The starting design is a 69-residue helical minibinder with no well-defined predicted position on its target, a bacterial Activator of Hsp90 ATPase homologue 1/2-like C-terminal domain-containing protein. All structures and effects described here are computed, and none has been confirmed by experiment.

Target sequence: MTAPTLDSPRDTWDIDREIVLTRVYDHPIERVFAAWTEPEAITSWFSPAGFTCETLDCDIREGGLWRFVYNGPDGTRWGNRIFFLSIDPPRRLVMDHGSDTDDDPNRFRVTVTFDAQSNGKTVVSLRQLHPTTAQRDGAIGFGAVEIGNTTMDGLARYLDG

Starting binder sequence: MVNFRRWSEEEARAYFRALKAIAEANGLDASFFERFDGLEAPIEELKSYARIAAGVLEQYLREERRRRR

This is the structural model for those sequences.
Amino acid sequence: MTAPTLDSPRDTWDIDREIVLTRVYDHPIERVFAAWTEPEAITSWFSPAGFTCETLDCDIREGGLWRFVYNGPDGTRWGNRIFFLSIDPPRRLVMDHGSDTDDDPNRFRVTVTFDAQSNGKTVVSLRQLHPTTAQRDGAIGFGAVEIGNTTMDGLARYLDG
Amino acid sequence: MVNFRRWSEEEARAYFRALKAIAEANGLDASFFERFDGLEAPIEELKSYARIAAGVLEQYLREERRRRR
């Protein structure tokens, strides 16, 4: 499978295909950004509550790939593949996320932005753009909002130490 | 939840100003909301930013309520 690009026509933003998660972390932007881009960090916290994460391959750089498996609480294994499309420290990370299969039609674009606040905190927004409204709705029905929120809570626990 | 489906650019900008004013009225750090002053973006991106901004304000207000206890 050819790595996705930033300028694909299907990646034009549309709020009806979007899931947005927002968190404010009590940590400086450089530390919060590093938690997303350092391999030992992201591989330790980037999982939903109740899941474990097993990394198969990890190369965090523009054009790089992270392959991992979520092991669910019922023993189901979910293969995952993330392409890192853009890494713009300390403000922005663009990824393409889907199953660990070629030609997965359900892959979605993830844009993570980081904004430093005057009070020393960091706002993180995680925007998922799904290929169609139906696929976005399907992800919501599968629990993507709940799953994503527990993952972002896990980041807070990681940062707090 | 705010329904953004039929928003104009002017409505989005008015919304960002309202969020900033709410934060200021509650004595909260409004600096995050200044990023939307004069922001040029396609309307669908402005709608996405509105969701982000609302989430930030909601968390600030929740934290302020905890402080008052």

The first mutant combines Phe32Met in the binder's second helix with Ser48Asn and Gln59Glu in its third. Without a settled pose, none of the original residues can be assigned a partner on the target. Predicted binding is reduced. Trading an aromatic ring for a flexible chain, enlarging a small polar residue and adding an acid leave the placement uncertain, so the changes are dropped.

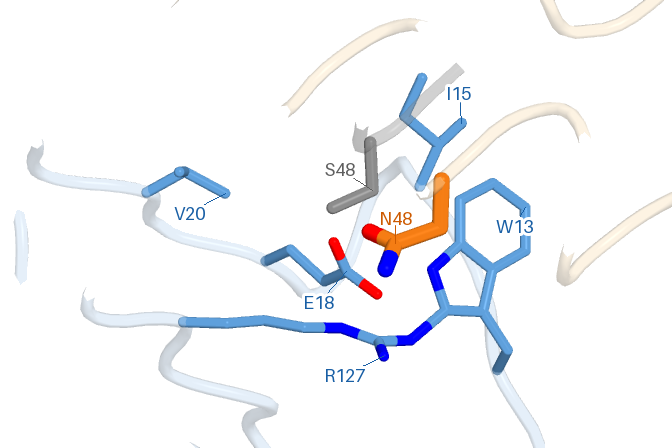
Ser48Asn with target Trp13, Ile15, Glu18, Val20 and Arg127; the old side chain is gray, the new one orange and the target's residues blue. Throughout, dashed lines are the polar contacts of just the one model drawn; the text goes by what most predictions agree on, which may be fewer bonds.

Arg5Lys keeps a positive charge in a binder loop, and Ser48Lys adds one to the third helix. Together they are predicted to bind more weakly than the start. The mutant has no reliable pose either, so no contact accounts for the loss.

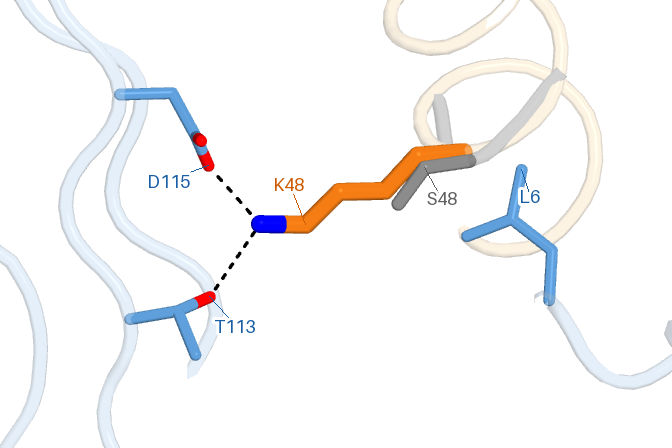
Ser48Lys with target Leu6, Thr113 and Asp115, the old binder superimposed on the new pose.

Asp29Glu lengthens an acidic loop residue, while Ser48Ala and Gln59Leu remove two polar groups from the third helix. Relative to the start, predicted binding is reduced. The more hydrophobic helix still finds no definite place on the target.

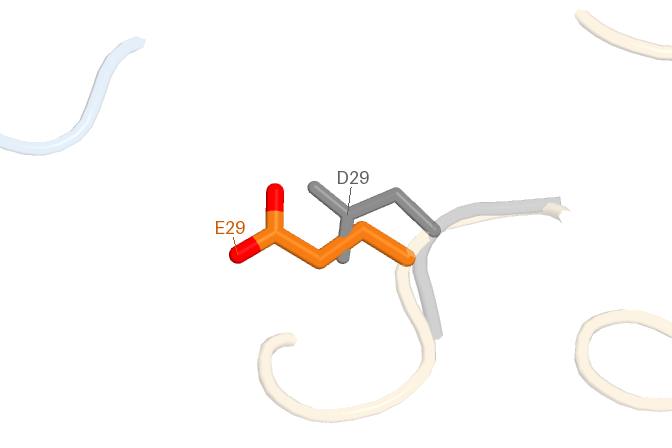
Asp29Glu, with the old binder superimposed on the new pose and no target residue near enough to draw.

Another mutant pairs Ser48Ala with Glu44Phe, which replaces an acid in the third helix with an aromatic ring. It is predicted to bind more weakly than the start, and its position is unresolved. Every mutant so far alters Ser48, but always alongside other residues, so the losses cannot be pinned on that position.

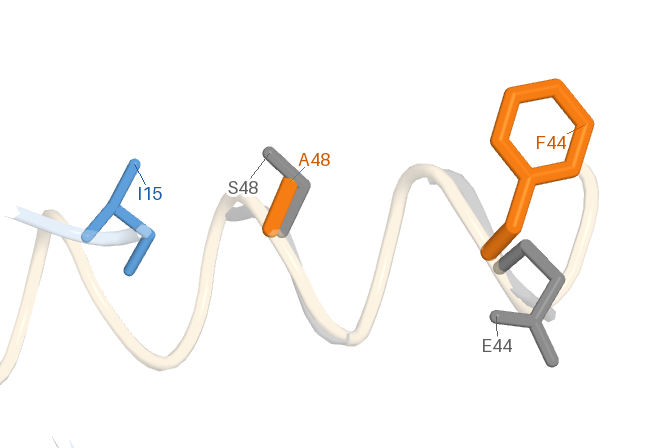
Ser48Ala and Glu44Phe with target Ile15, the old binder overlaid on the new pose.

Farther along the third helix, Gln59Arg adds a positive charge and Tyr60Leu swaps a large aromatic side chain for a smaller aliphatic one. The pair reduces predicted binding. With no dependable pose, there is no telling what either residue contributes.

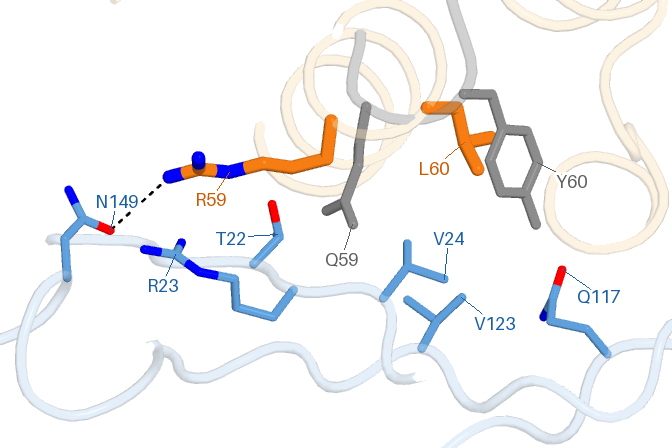
Gln59Arg and Tyr60Leu with target Thr22, Arg23, Val24, Gln117 and Val123.

Gln59His puts an imidazole ring in the same stretch, and Glu63Asp shortens the acid one turn later. This mutant is predicted to bind more weakly than the start. Both positions stay polar, and the binder's placement stays in doubt.

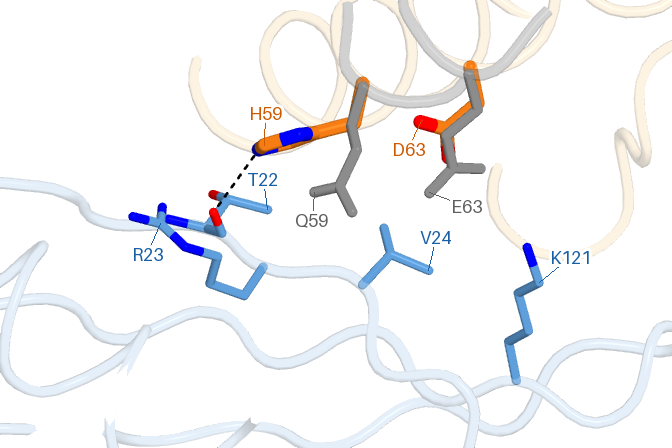
Gln59His and Glu63Asp with target Thr22, Arg23, Val24 and Lys121.

Arg5Val in the loop and Glu45Leu in the third helix each exchange a charged residue for a hydrophobic one. Predicted binding is reduced. Nonpolar side chains generally help when they can be buried against a matching surface, and no clear fit emerges here.

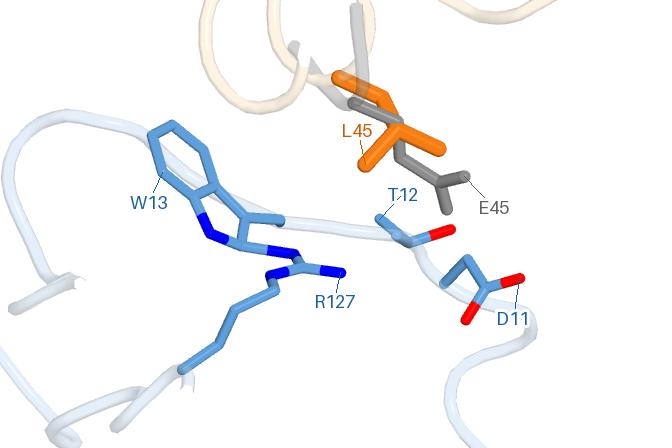
Glu45Leu with target Asp11, Thr12, Trp13 and Arg127.

Glu44Asn, Glu45Arg and Lys47Gln rearrange the charges near the beginning of the third helix, neutralizing two and reversing one. The result is predicted to bind more weakly than the start. Its pose is too uncertain to suggest a cause.

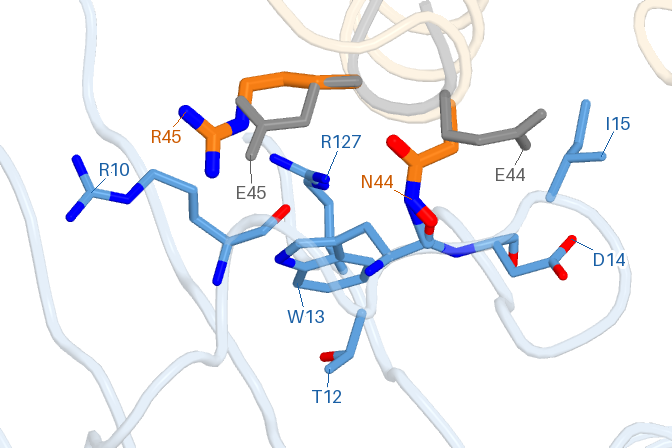
Glu45Arg and Glu44Asn with target Arg10, Trp13, Asp14, Ile15 and Arg127.

Glu40Arg and Arg69Gln alter loop charges, while Tyr49Leu removes an aromatic ring from the third helix. Predicted binding is reduced, again with no trustworthy contacts to explain it. The starting sequence remains the best design so far.

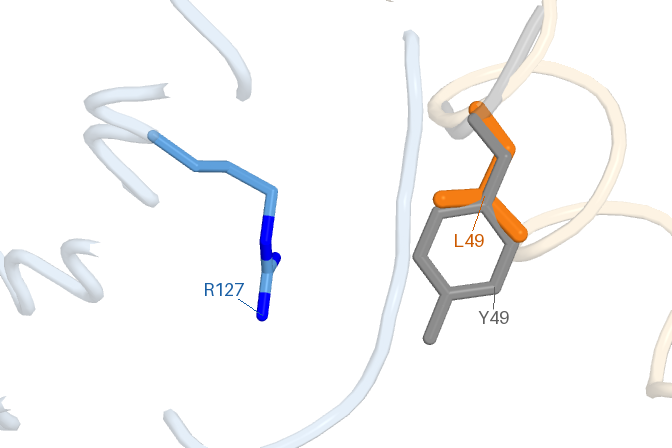
Tyr49Leu with target Arg127.

Arg51Lys, Gly55Ser and Tyr60Leu all fall in the third helix, at positions with no assignable contacts in the starting design. This mutant is predicted to bind far more tightly, and it takes up a definite pose against the target's strands. Binder Lys51 forms a salt bridge with target Glu18, Ser55 rests against target Thr22 and hydrogen bonds to it, and Leu60 lies against target Val24.

Serine plausibly helps twice, since it favors a helix more than glycine does and offers a small hydroxyl to a polar strand residue. No change is tested alone, however, so the credit is shared. Tyr60Leu also appeared in the losing pair with Gln59Arg, so it does not guarantee a gain. All three changes are carried forward.

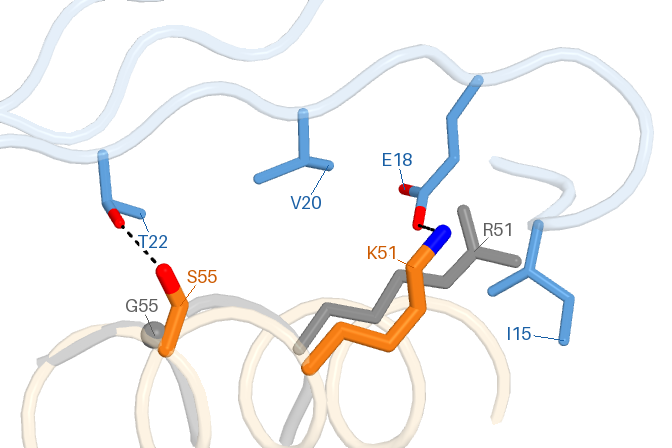
Arg51Lys and Gly55Ser with target Ile15, Glu18, Val20 and Thr22.

On this background come Phe32Tyr and Lys47Arg. Binder Phe32 sits against target Asp115, Gln117 and Val123, with a backbone hydrogen bond to Gln117, while Lys47 leans on target Ile15. Predicted binding is improved, making this the best design so far. Tyr32 keeps the contacts with Asp115 and Val123 but gives up Gln117, and Arg47 only grazes Ile15.

Elsewhere, binder Ser48 and Tyr49 come against target Trp13, and binder Asp29 meets target Ser118. Binder Arg35 loses its packing with target Asp115, and binder Glu44 moves away from target Asp14. Since neither new side chain gains a partner, the benefit may come from a small shift that covers the tryptophan better and separates two acids.

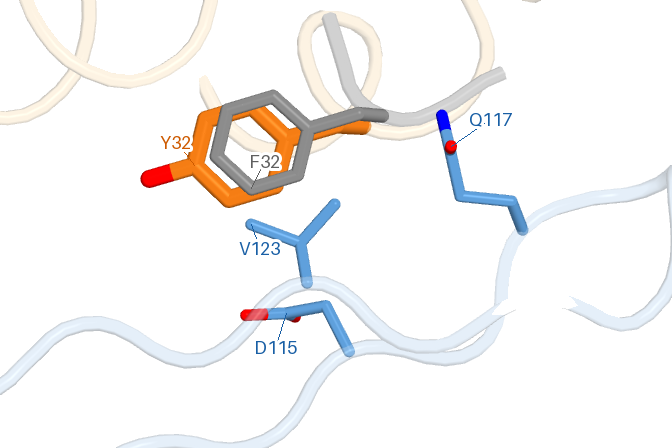
Phe32Tyr with target Asp115, Gln117 and Val123.

The next mutant carries Lys51Met, Ser55Val and Gln59Arg. In the best design so far, Lys51 lies over target Ile15 and Val20 and hydrogen bonds to the backbone of Glu18, though it is close to the target's positive Arg136. Ser55 and Gln59 both touch target Thr22, and Ser55 also hydrogen bonds to it. Predicted binding is greatly reduced, and the binder no longer holds a defined pose.

Methionine and valine cannot replace the side-chain hydrogen bonds, and the branched valine may crowd a close approach to the strand. Gln59Arg, now present in two losing mutants, could also be responsible. None of the three is kept.

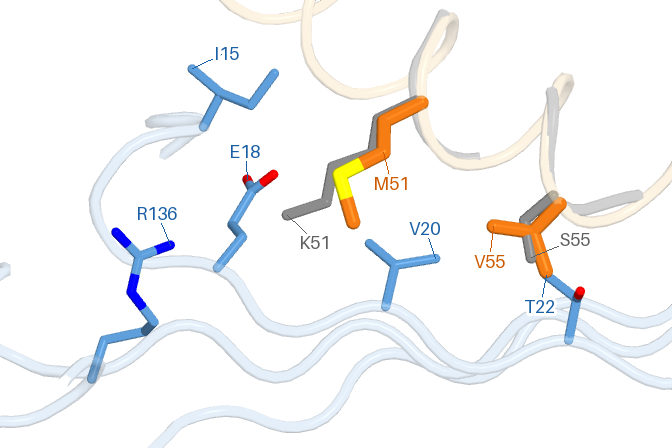
Lys51Met and Ser55Val overlaid on the earlier design's pose, with target Ile15, Glu18, Val20, Thr22 and Arg136.

Tyr49Ile replaces a ring that rests on target Trp13, and Arg67Asn replaces a residue late in the third helix that has no consistent partner. The mutant is predicted to bind more weakly and is set aside. Ile49 still contacts Trp13, while Asn67 just brushes target Lys121. Isoleucine may match the flat indole less well than tyrosine does, although the two changes cannot be separated.

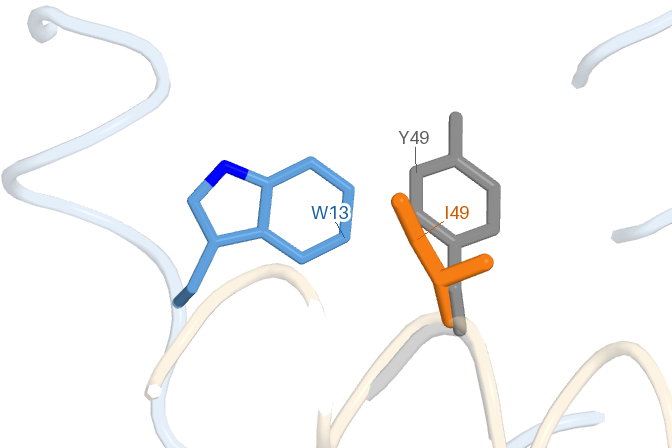
Tyr49Ile with target Trp13.

Leu60Ile reshapes the side chain lying against target Val24, and Arg67Glu reverses the charge of the unpartnered arginine. With both, the binder is predicted to bind more tightly and becomes the best design so far. Ile60 makes only glancing contact with target Val24 and Gln117, whereas Glu67 forms a salt bridge with target Lys121, despite lying near the target's acidic Asp26.

Binder Ser31 also gains a hydrogen bond to target Ser118, and binder Gln59 and Glu63 reach target Arg23 and Val24, respectively. In exchange, Asp29 stops packing against Ser118, and Lys51 loses its bond to the Glu18 backbone. The new salt bridge is a likely contributor, but isoleucine may also let the helix settle differently.

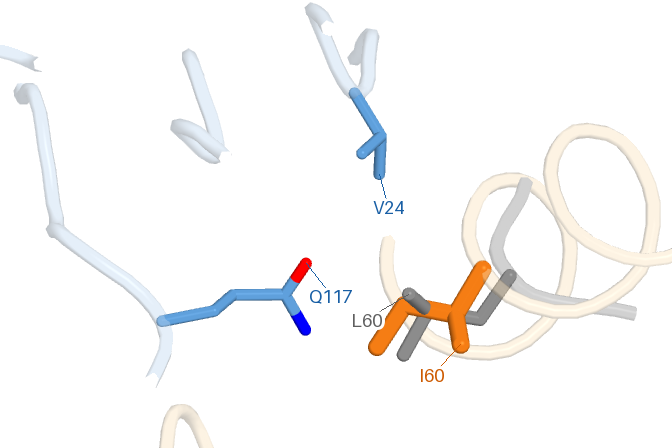
Leu60Ile with target Val24 and Gln117.

Glu45Leu and Tyr49His change two binder residues that both lie against target Trp13. Predicted binding is sharply reduced, the pose becomes uncertain, and both changes are discarded. Histidine offers a smaller, more polar ring, and leucine removes a charge while altering the shape beside it. Either could disturb the fit around the tryptophan.

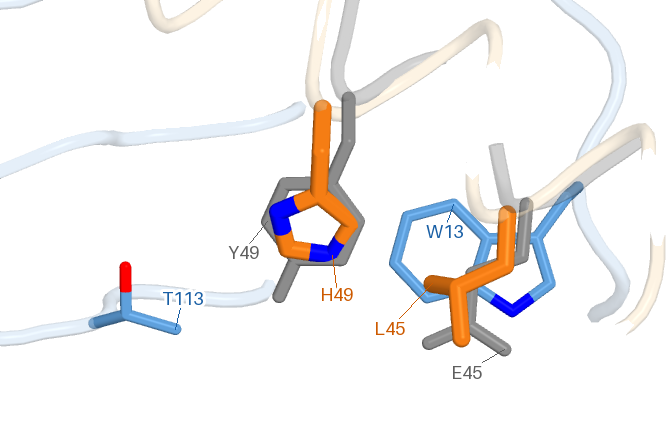
Tyr49His and Glu45Leu overlaid on the earlier design's pose, with target Trp13 and Thr113.

Tyr32His alters the second-helix residue that covers target Asp115 and Val123, and Arg66His alters a third-helix residue with no lasting target contact. This mutant is predicted to bind much more weakly than the best design so far and is not kept. It has no dependable pose. Position 32 is the likelier cause, because it is in the interface and a smaller ring would cover the valine less well, but an effect of His66 on the helix cannot be excluded.

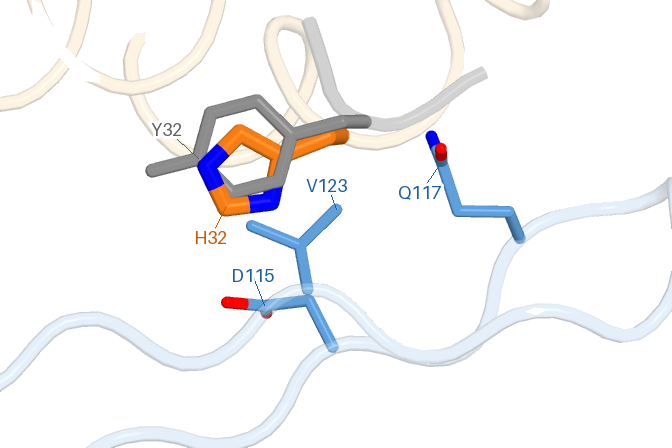
Tyr32His with target Asp115, Gln117 and Val123.

Ser31Asn is paired with Glu63Tyr. Binder Ser31 hydrogen bonds to both the backbone and the side chain of Ser118 in a target loop. Glu63 lies against target Val24 and Lys121, forming a salt bridge with the lysine while sitting near Asp26. The changes leave predicted binding greatly reduced and the placement unresolved. Tyrosine adds bulk and cannot make the salt bridge, and asparagine may be too long to reproduce the serine's bonds, so either might unseat the binder.

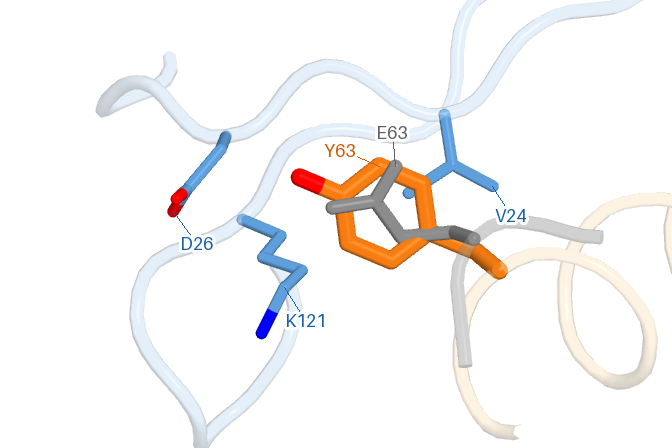
Glu63Tyr with target Val24, Asp26 and Lys121.

The best design overall is therefore the one reached with Leu60Ile and Arg67Glu. It differs from the start by Phe32Tyr, Lys47Arg, Arg51Lys, Gly55Ser, Tyr60Ile and Arg67Glu, has a confidently modelled interface, and is predicted to bind far more tightly.

Final binder sequence: MVNFRRWSEEEARAYFRALKAIAEANGLDASYFERFDGLEAPIEELRSYAKIAASVLEQILREERRERR

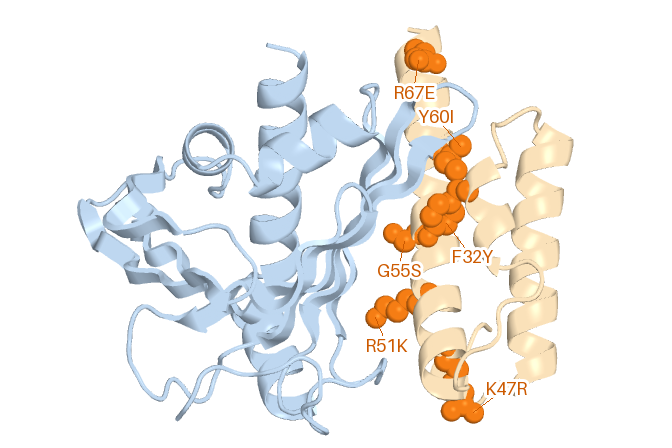
The whole final complex, with the target pale blue, the binder pale orange and the side chains that differ from the start as orange spheres.

For this target, the predictions favor a long helix laid along the strand that carries Glu18, Val20, Thr22 and Val24. At its center, they favor a small hydroxyl at binder position 55 to hydrogen bond with target Thr22. Around it, binder Lys51 and Ile52 cover target Val20, Val56 meets Thr22 and Val123, and Gln59 lies against Thr22 and Arg23. Position 60 accommodates an aliphatic residue with little direct contact.

At one end of the helix, binder Glu44, Glu45, Ser48 and Tyr49 gather around target Trp13, and tyrosine appears to suit position 49 best among the residues tried. At the other end, acids at 63 and 67 pair with target Lys121. The second helix and the loop before it supply a large aromatic ring at 32 over target Asp115 and Val123, and short polar side chains at 29 and 31 for the loop containing Ser118 and Asn119. Binder Arg35 and Arg5 add salt bridges to target Asp115 and Asp16, respectively.

The predictions disfavor mutants that put hydrophobic residues at 51 and 55, place arginine at 59, shrink or remove the rings at 32 or 49, or enlarge the polar residues at 31 and 63. Each of those changes came with at least one other, so these cautions are firmer for the combinations than for any single position.